The target is a class II aldolase/adducin N-terminal domain-containing protein from Thermoprotei, possibly one domain of a longer chain. Its site consists of an exposed strand, the adjoining loops and a neighboring helical surface. The starting design, a 65-residue minibinder, lays its first strand along the target's strand and rests its helices alongside. All structures and binding effects here are model predictions, and experiments could show otherwise.

Target: MNSSEKEKVAKQICNTLKMFYLKGLITPLTGNISVRLGDIILVTPSSFRPTIRLKYELNPEDLVEVDLDGNVIKAGHPTTELPVHLAIYGECEKCKAVVHIHGVYSPQTR

Starting design: SDADSFFIIIFDDDGRARAFRFRKGDRNPERIELKPSSGDIDALAQAVLELVLKVDPDYLLDILQ

## Candidate 1

Under F7D + D12E, predicted affinity falls relative to the starting design, which remains the current lead. In the lead, binder strand residue F7 packs against target I101, and binder D12 forms a salt bridge with target K94. The candidate has no reliable pose. Replacing a hydrophobic ring with a charge is the likelier cause, since D12E preserves its charge.

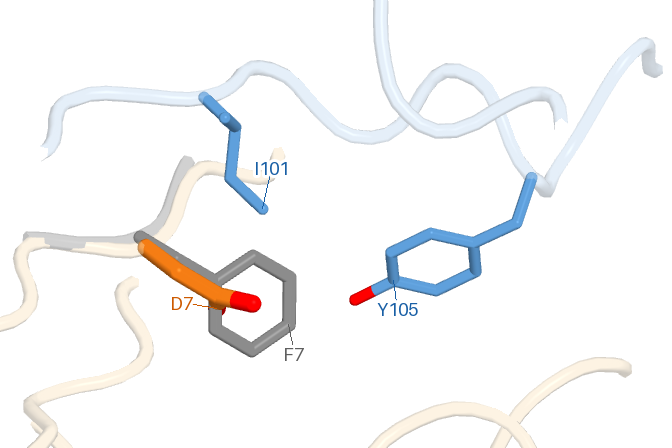
F7D near target I101 and Y105, with the old side chain gray, the new one orange and target residues blue. Dashes in these pictures mark polar contacts in a single prediction; the text counts only contacts that most of the models share.

## Candidate 2

Swapping in I10V + D13R is predicted to leave an about equally good binder, and neither change is kept. The smaller binder V10 still packs against target I88 and C95. In the following loop, binder R13 retains the backbone hydrogen bond to target K94 but loses the packing there.

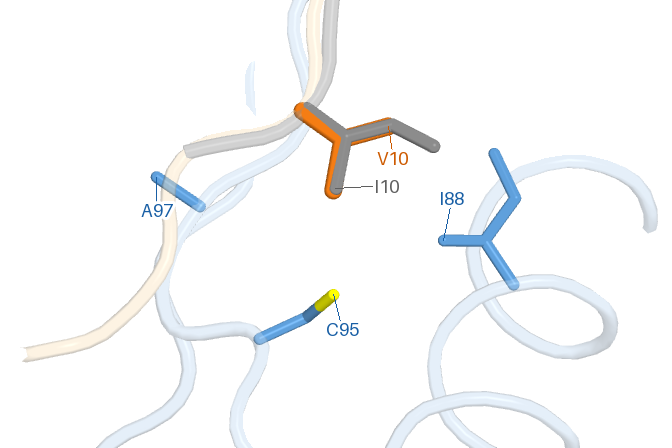
I10V with target I88, C95 and A97.

## Candidate 3

With I8F + F11E, the binder appears in the model to bind much less tightly. Binder strand residue I8 originally rests against target H100, and binder F11 covers target A97 and V99. No dependable pose emerges. A carboxylate plausibly suits that nonpolar patch poorly, though the added bulk at binder position 8 may also contribute.

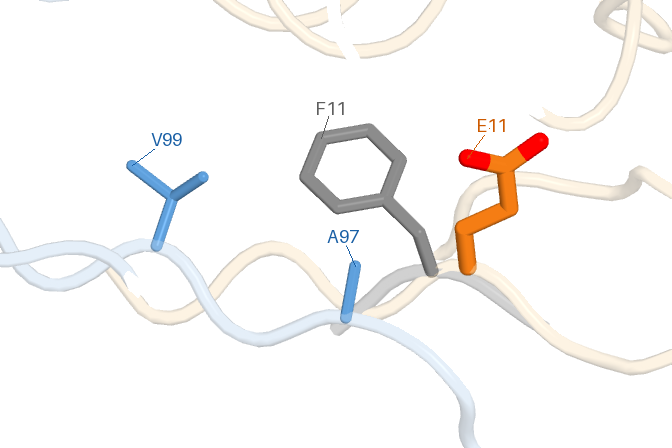
F11E with target A97 and V99.

## Candidate 4

Under D2F + D4N, predicted affinity barely moves, and the lead stands. Both changes lie in the binder's N-terminal loop. Position 2 makes no persistent contact before or after, and N4 gives up the packing of D4 against target T109, apparently at little cost.

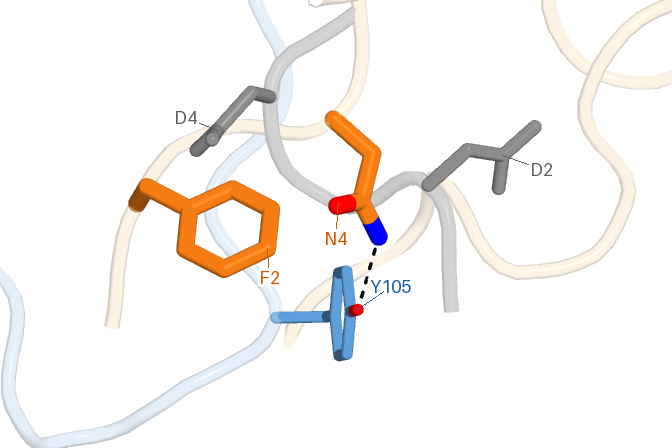
D2F + D4N near target Y105, with the old binder overlaid on the new pose.

## Candidate 5

Swapping in F6V + D13K gives a weaker predicted binder, without a trustworthy pose. In the lead, binder strand residue F6 lies against target H100 and H102, and binder D13 against target K94. Valine may be too small to cover the histidines, but the two changes are not separated.

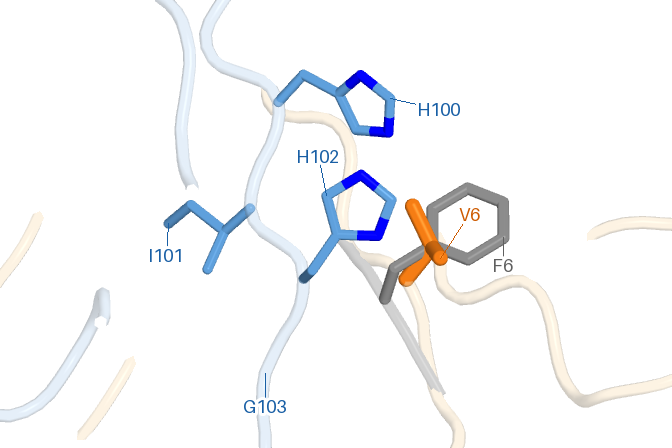
F6V with target H100, I101, H102 and G103.

## Candidate 6

With F11Y + D13P, modelled binding is much weaker, and the pose is uncertain. Tyrosine brings a hydroxyl to the binder position covering target A97 and V99. Proline lacks an amide hydrogen and restricts the backbone where binder D13 hydrogen-bonds to target K94. Either could disturb this end of the strand pairing.

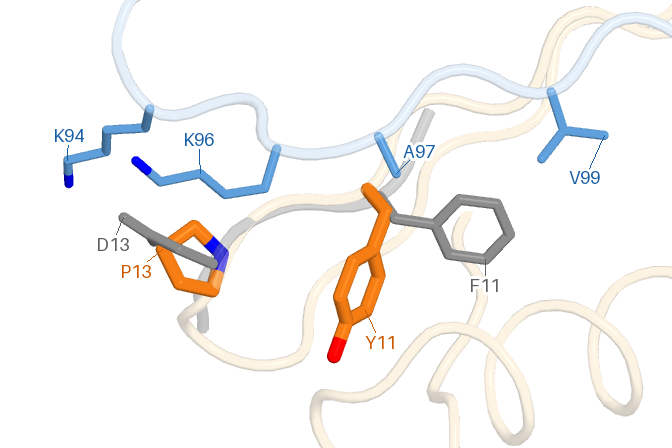
F11Y + D13P with target K94, K96, A97 and V99.

## Candidate 7

Under D2S + A3S, computed affinity holds roughly steady, and neither change is retained. Binder position 2 still has no lasting contact. Binder A3 only grazes target R110, whereas S3 packs against target V104, with no evident benefit.

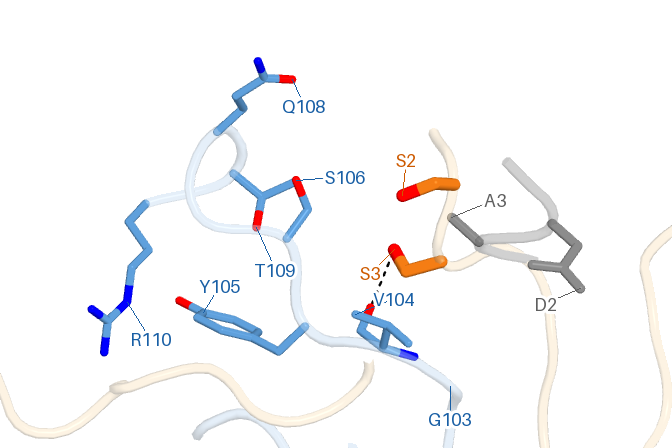
D2S + A3S with target G103, V104, Y105 and nearby residues.

## Candidate 8

Swapping in D12E + L49V yields a much stronger predicted binder, which becomes the current lead. On the binder's first helix, L49 packs against target K23 and L25, whereas V49 meets target M19, F20 and K23. Binder E12 packs against target K94, without the salt bridge in this model, and binder F11 gains contact with target K96. The shorter valine may seat the helix better, although neither change is tested alone.

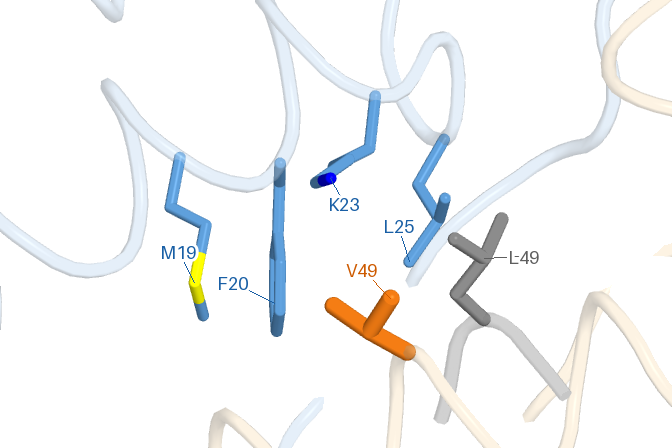
L49V with target M19, F20, K23 and L25.

## Candidate 9

With F11D + L60Y, the binder is predicted to bind far less tightly than the new lead, and it has no reliable placement. Binder F11 packs against target K96 and A97, while L60, on the binder's second helix, only brushes target K23 and G24. As with F11E, an acid replacing nonpolar packing is the more probable culprit.

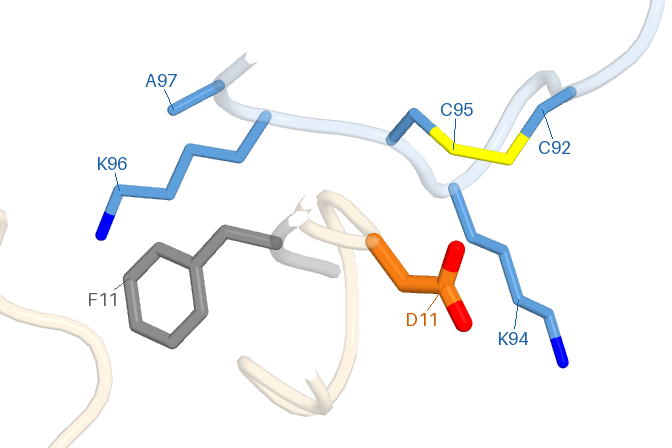
F11D near target K94, K96 and A97, with the variant overlaid on the earlier design's pose.

## Candidate 10

Under F7V + D42N, predicted affinity drops sharply, and no credible pose is found. In the lead, binder F7 packs against target I101, and binder helix residue D42 against target Q12. Together with F7D, this suggests that position 7 needs a large side chain, though losing the charge of D42 may matter too.

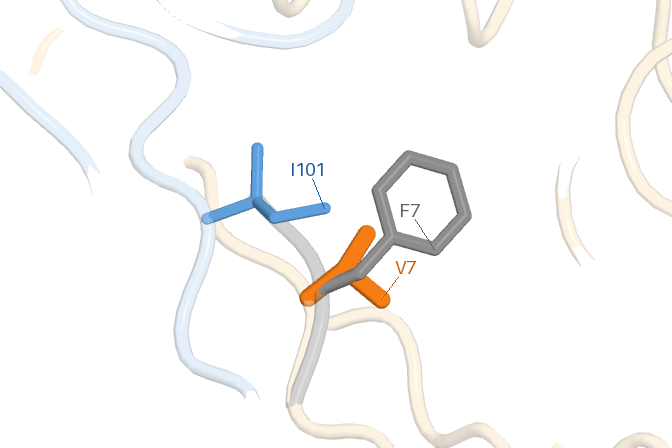
F7V with target I101.

## Candidate 11

Swapping in I9W + V49T leaves a much weaker predicted binder with an unresolved pose. Binder I9 pairs with and packs against target V99, where tryptophan may not fit. Threonine resembles valine in shape but brings a hydroxyl to the largely nonpolar surface of target M19, F20 and K23.

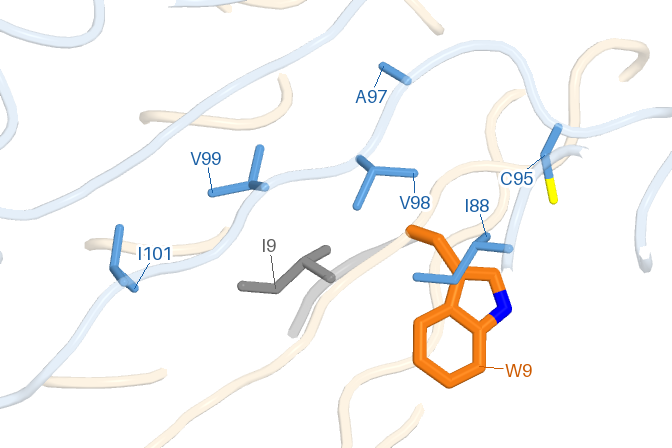
I9W near target V98, V99 and I101, with the variant overlaid on the earlier design's pose.

## Candidate 12

With D2I + D56W, the binder appears to bind less tightly in the prediction. Both are binder loop positions. D2 skims target Y105, while I2, D56 and W56 make no sustained contact. The contacts do not explain the loss.

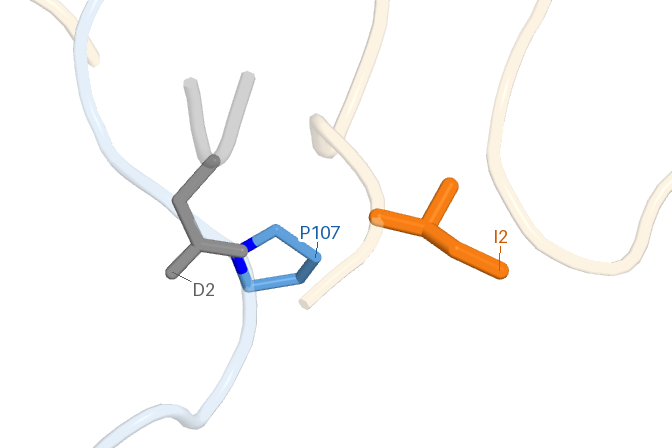
D2I near target P107, with the old binder overlaid on the new pose.

## Candidate 13

Under F11I + D42S, modelled affinity falls steeply. Binder I11 keeps the backbone hydrogen bonds to target K96 and A97 but packs only against A97. Binder S42 loses the contact with target Q12, and binder G39 loses its hydrogen bond to target K96. Hydrophobicity alone may be insufficient at position 11, since isoleucine branches near the backbone and has less reach.

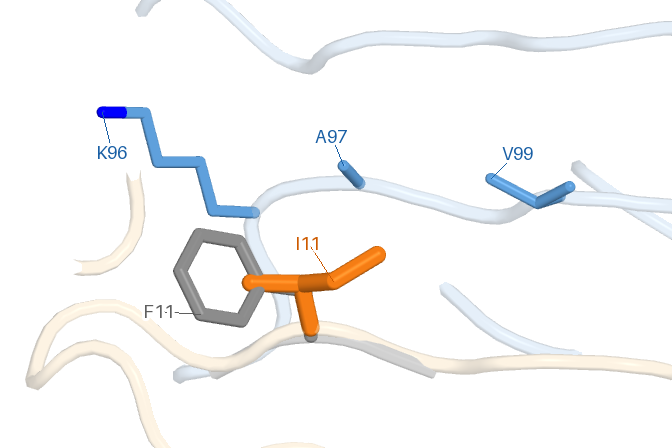
F11I with target K96, A97 and V99.

## Candidate 14

Swapping in D40H + L44I produces a far weaker predicted binder. Binder loop residue D40 forms a salt bridge with target K8 and a hydrogen bond with target Q12, whereas H40 merely grazes Q12. On the binder helix, I44 loses the light contact of L44 with target A97 and V99. Binder F11 and G39 also lose their packing and hydrogen bond, respectively, with target K96. Removing the acid is the most direct explanation, though it is not isolated.

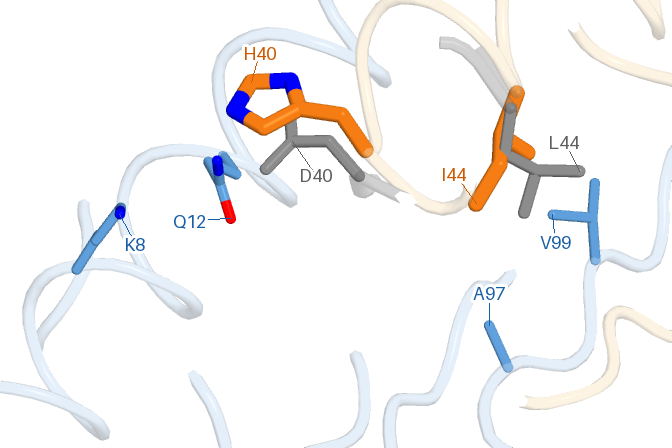
D40H + L44I with target K8, Q12, A97 and V99.

## Candidate 15

With F11M + D13R, the binder is predicted to bind more tightly, and this candidate becomes the current lead. Flexible, nonpolar binder M11 preserves the backbone pairing and packing with target K96 and A97. Binder R13 keeps the contacts with target K94 and adds a salt bridge and a hydrogen bond to target E93. These plausibly help, but D13R brings no gain in candidate 2, where they are absent, so its effect may depend on the surrounding changes.

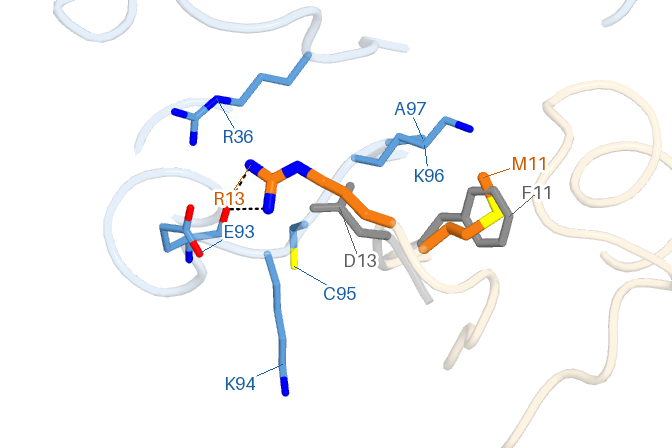
F11M + D13R with target E93, K94, K96, A97 and nearby residues.

## Candidate 16

Under F7Y + V48I, predicted affinity is essentially unchanged, and the lead is retained. Binder Y7 keeps the backbone hydrogen bonding and packing with target I101, consistent with a preference for an aromatic ring. Binder helix residue I48 still meets target F20 and also reaches target V99, without apparent advantage.

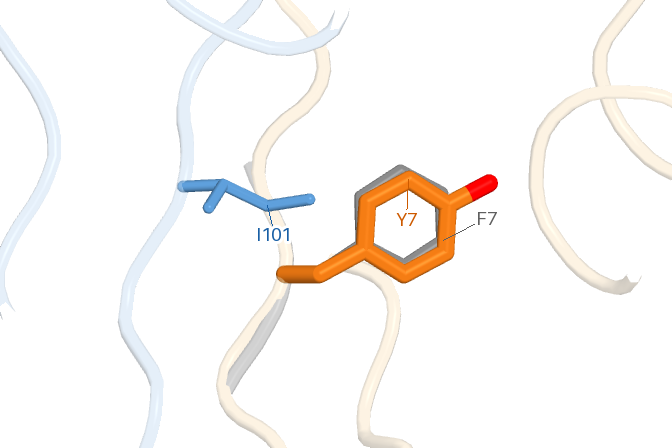
F7Y with target I101.

## Candidate 17

Swapping in D4N + F7Y leaves a comparable predicted binder, and neither change is adopted. Binder Y7 again reproduces the contacts of F7 with target I101, and binder position 4 stays unengaged. The backbone hydrogen bond from binder S5 to target G103 disappears without obvious penalty.

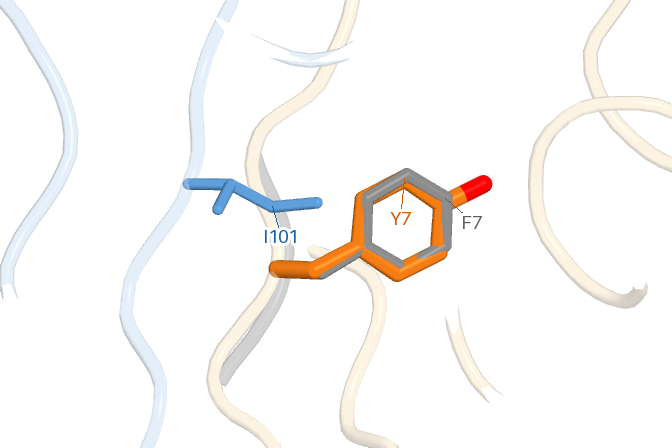
F7Y beside target I101.

## Candidate 18

With Y59R + Q65N, modelled binding appears about as tight, and the lead stands. On the binder's second helix, Y59 hydrogen-bonds to the backbone of target G24 and packs against target G24, L25 and V104. R59 instead hydrogen-bonds to the backbones of target G24, L25 and H102, perhaps offsetting the lost packing. The binder's terminal position 65 makes no stable contact either way.

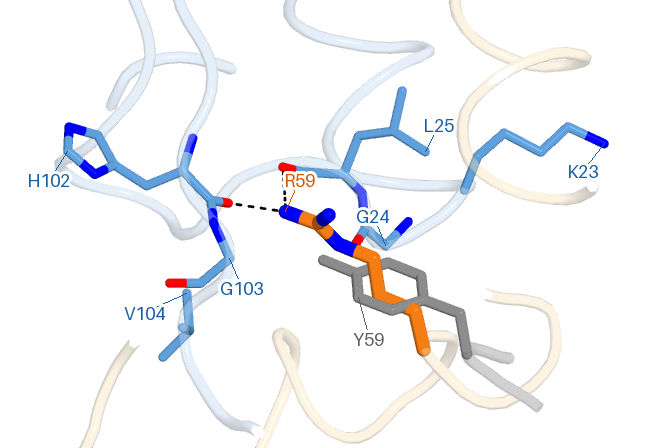
Y59R with target G24, L25, H102 and nearby residues.

## Final design and target preferences

The best design overall is candidate 15, carrying F11M + D12E + D13R + L49V. It is predicted to bind far more strongly than the starting design, with a confidently modelled interface.

Final design: SDADSFFIIIMERDGRARAFRFRKGDRNPERIELKPSSGDIDALAQAVVELVLKVDPDYLLDILQ

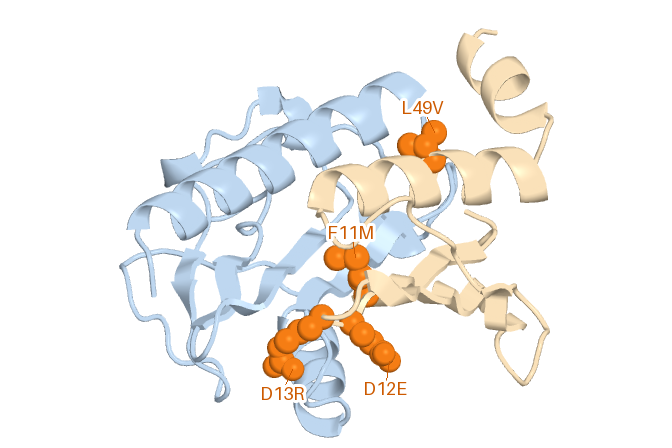
The final complex, with the target pale blue, the binder pale orange and side chains that differ from the start as orange spheres.

The predictions favor a binder strand, spanning positions 5 to 13, that pairs with the target backbone between K94 and G103. Binder position 7 suits phenylalanine or tyrosine against target I101, position 9 isoleucine against target V99, and position 11 methionine or phenylalanine against target K96 and A97. The favored design follows these with binder E12 and R13, which form salt bridges with target K94 and E93, respectively. Beside the strand, it keeps binder D40 and D42 near target Q12 and places a compact, nonpolar V49 against target M19, F20 and K23.

Because the changes come in pairs, individual assignments remain inferences. The predictions argue against aspartate or valine at binder position 7, tryptophan at 9, and acids, tyrosine or isoleucine at 11. Shrinking binder F6, placing proline at 13 or threonine at 49, and removing the acids at 40 or 42 also accompany weaker predicted binding. The binder's termini offer no predicted gain among the changes tested.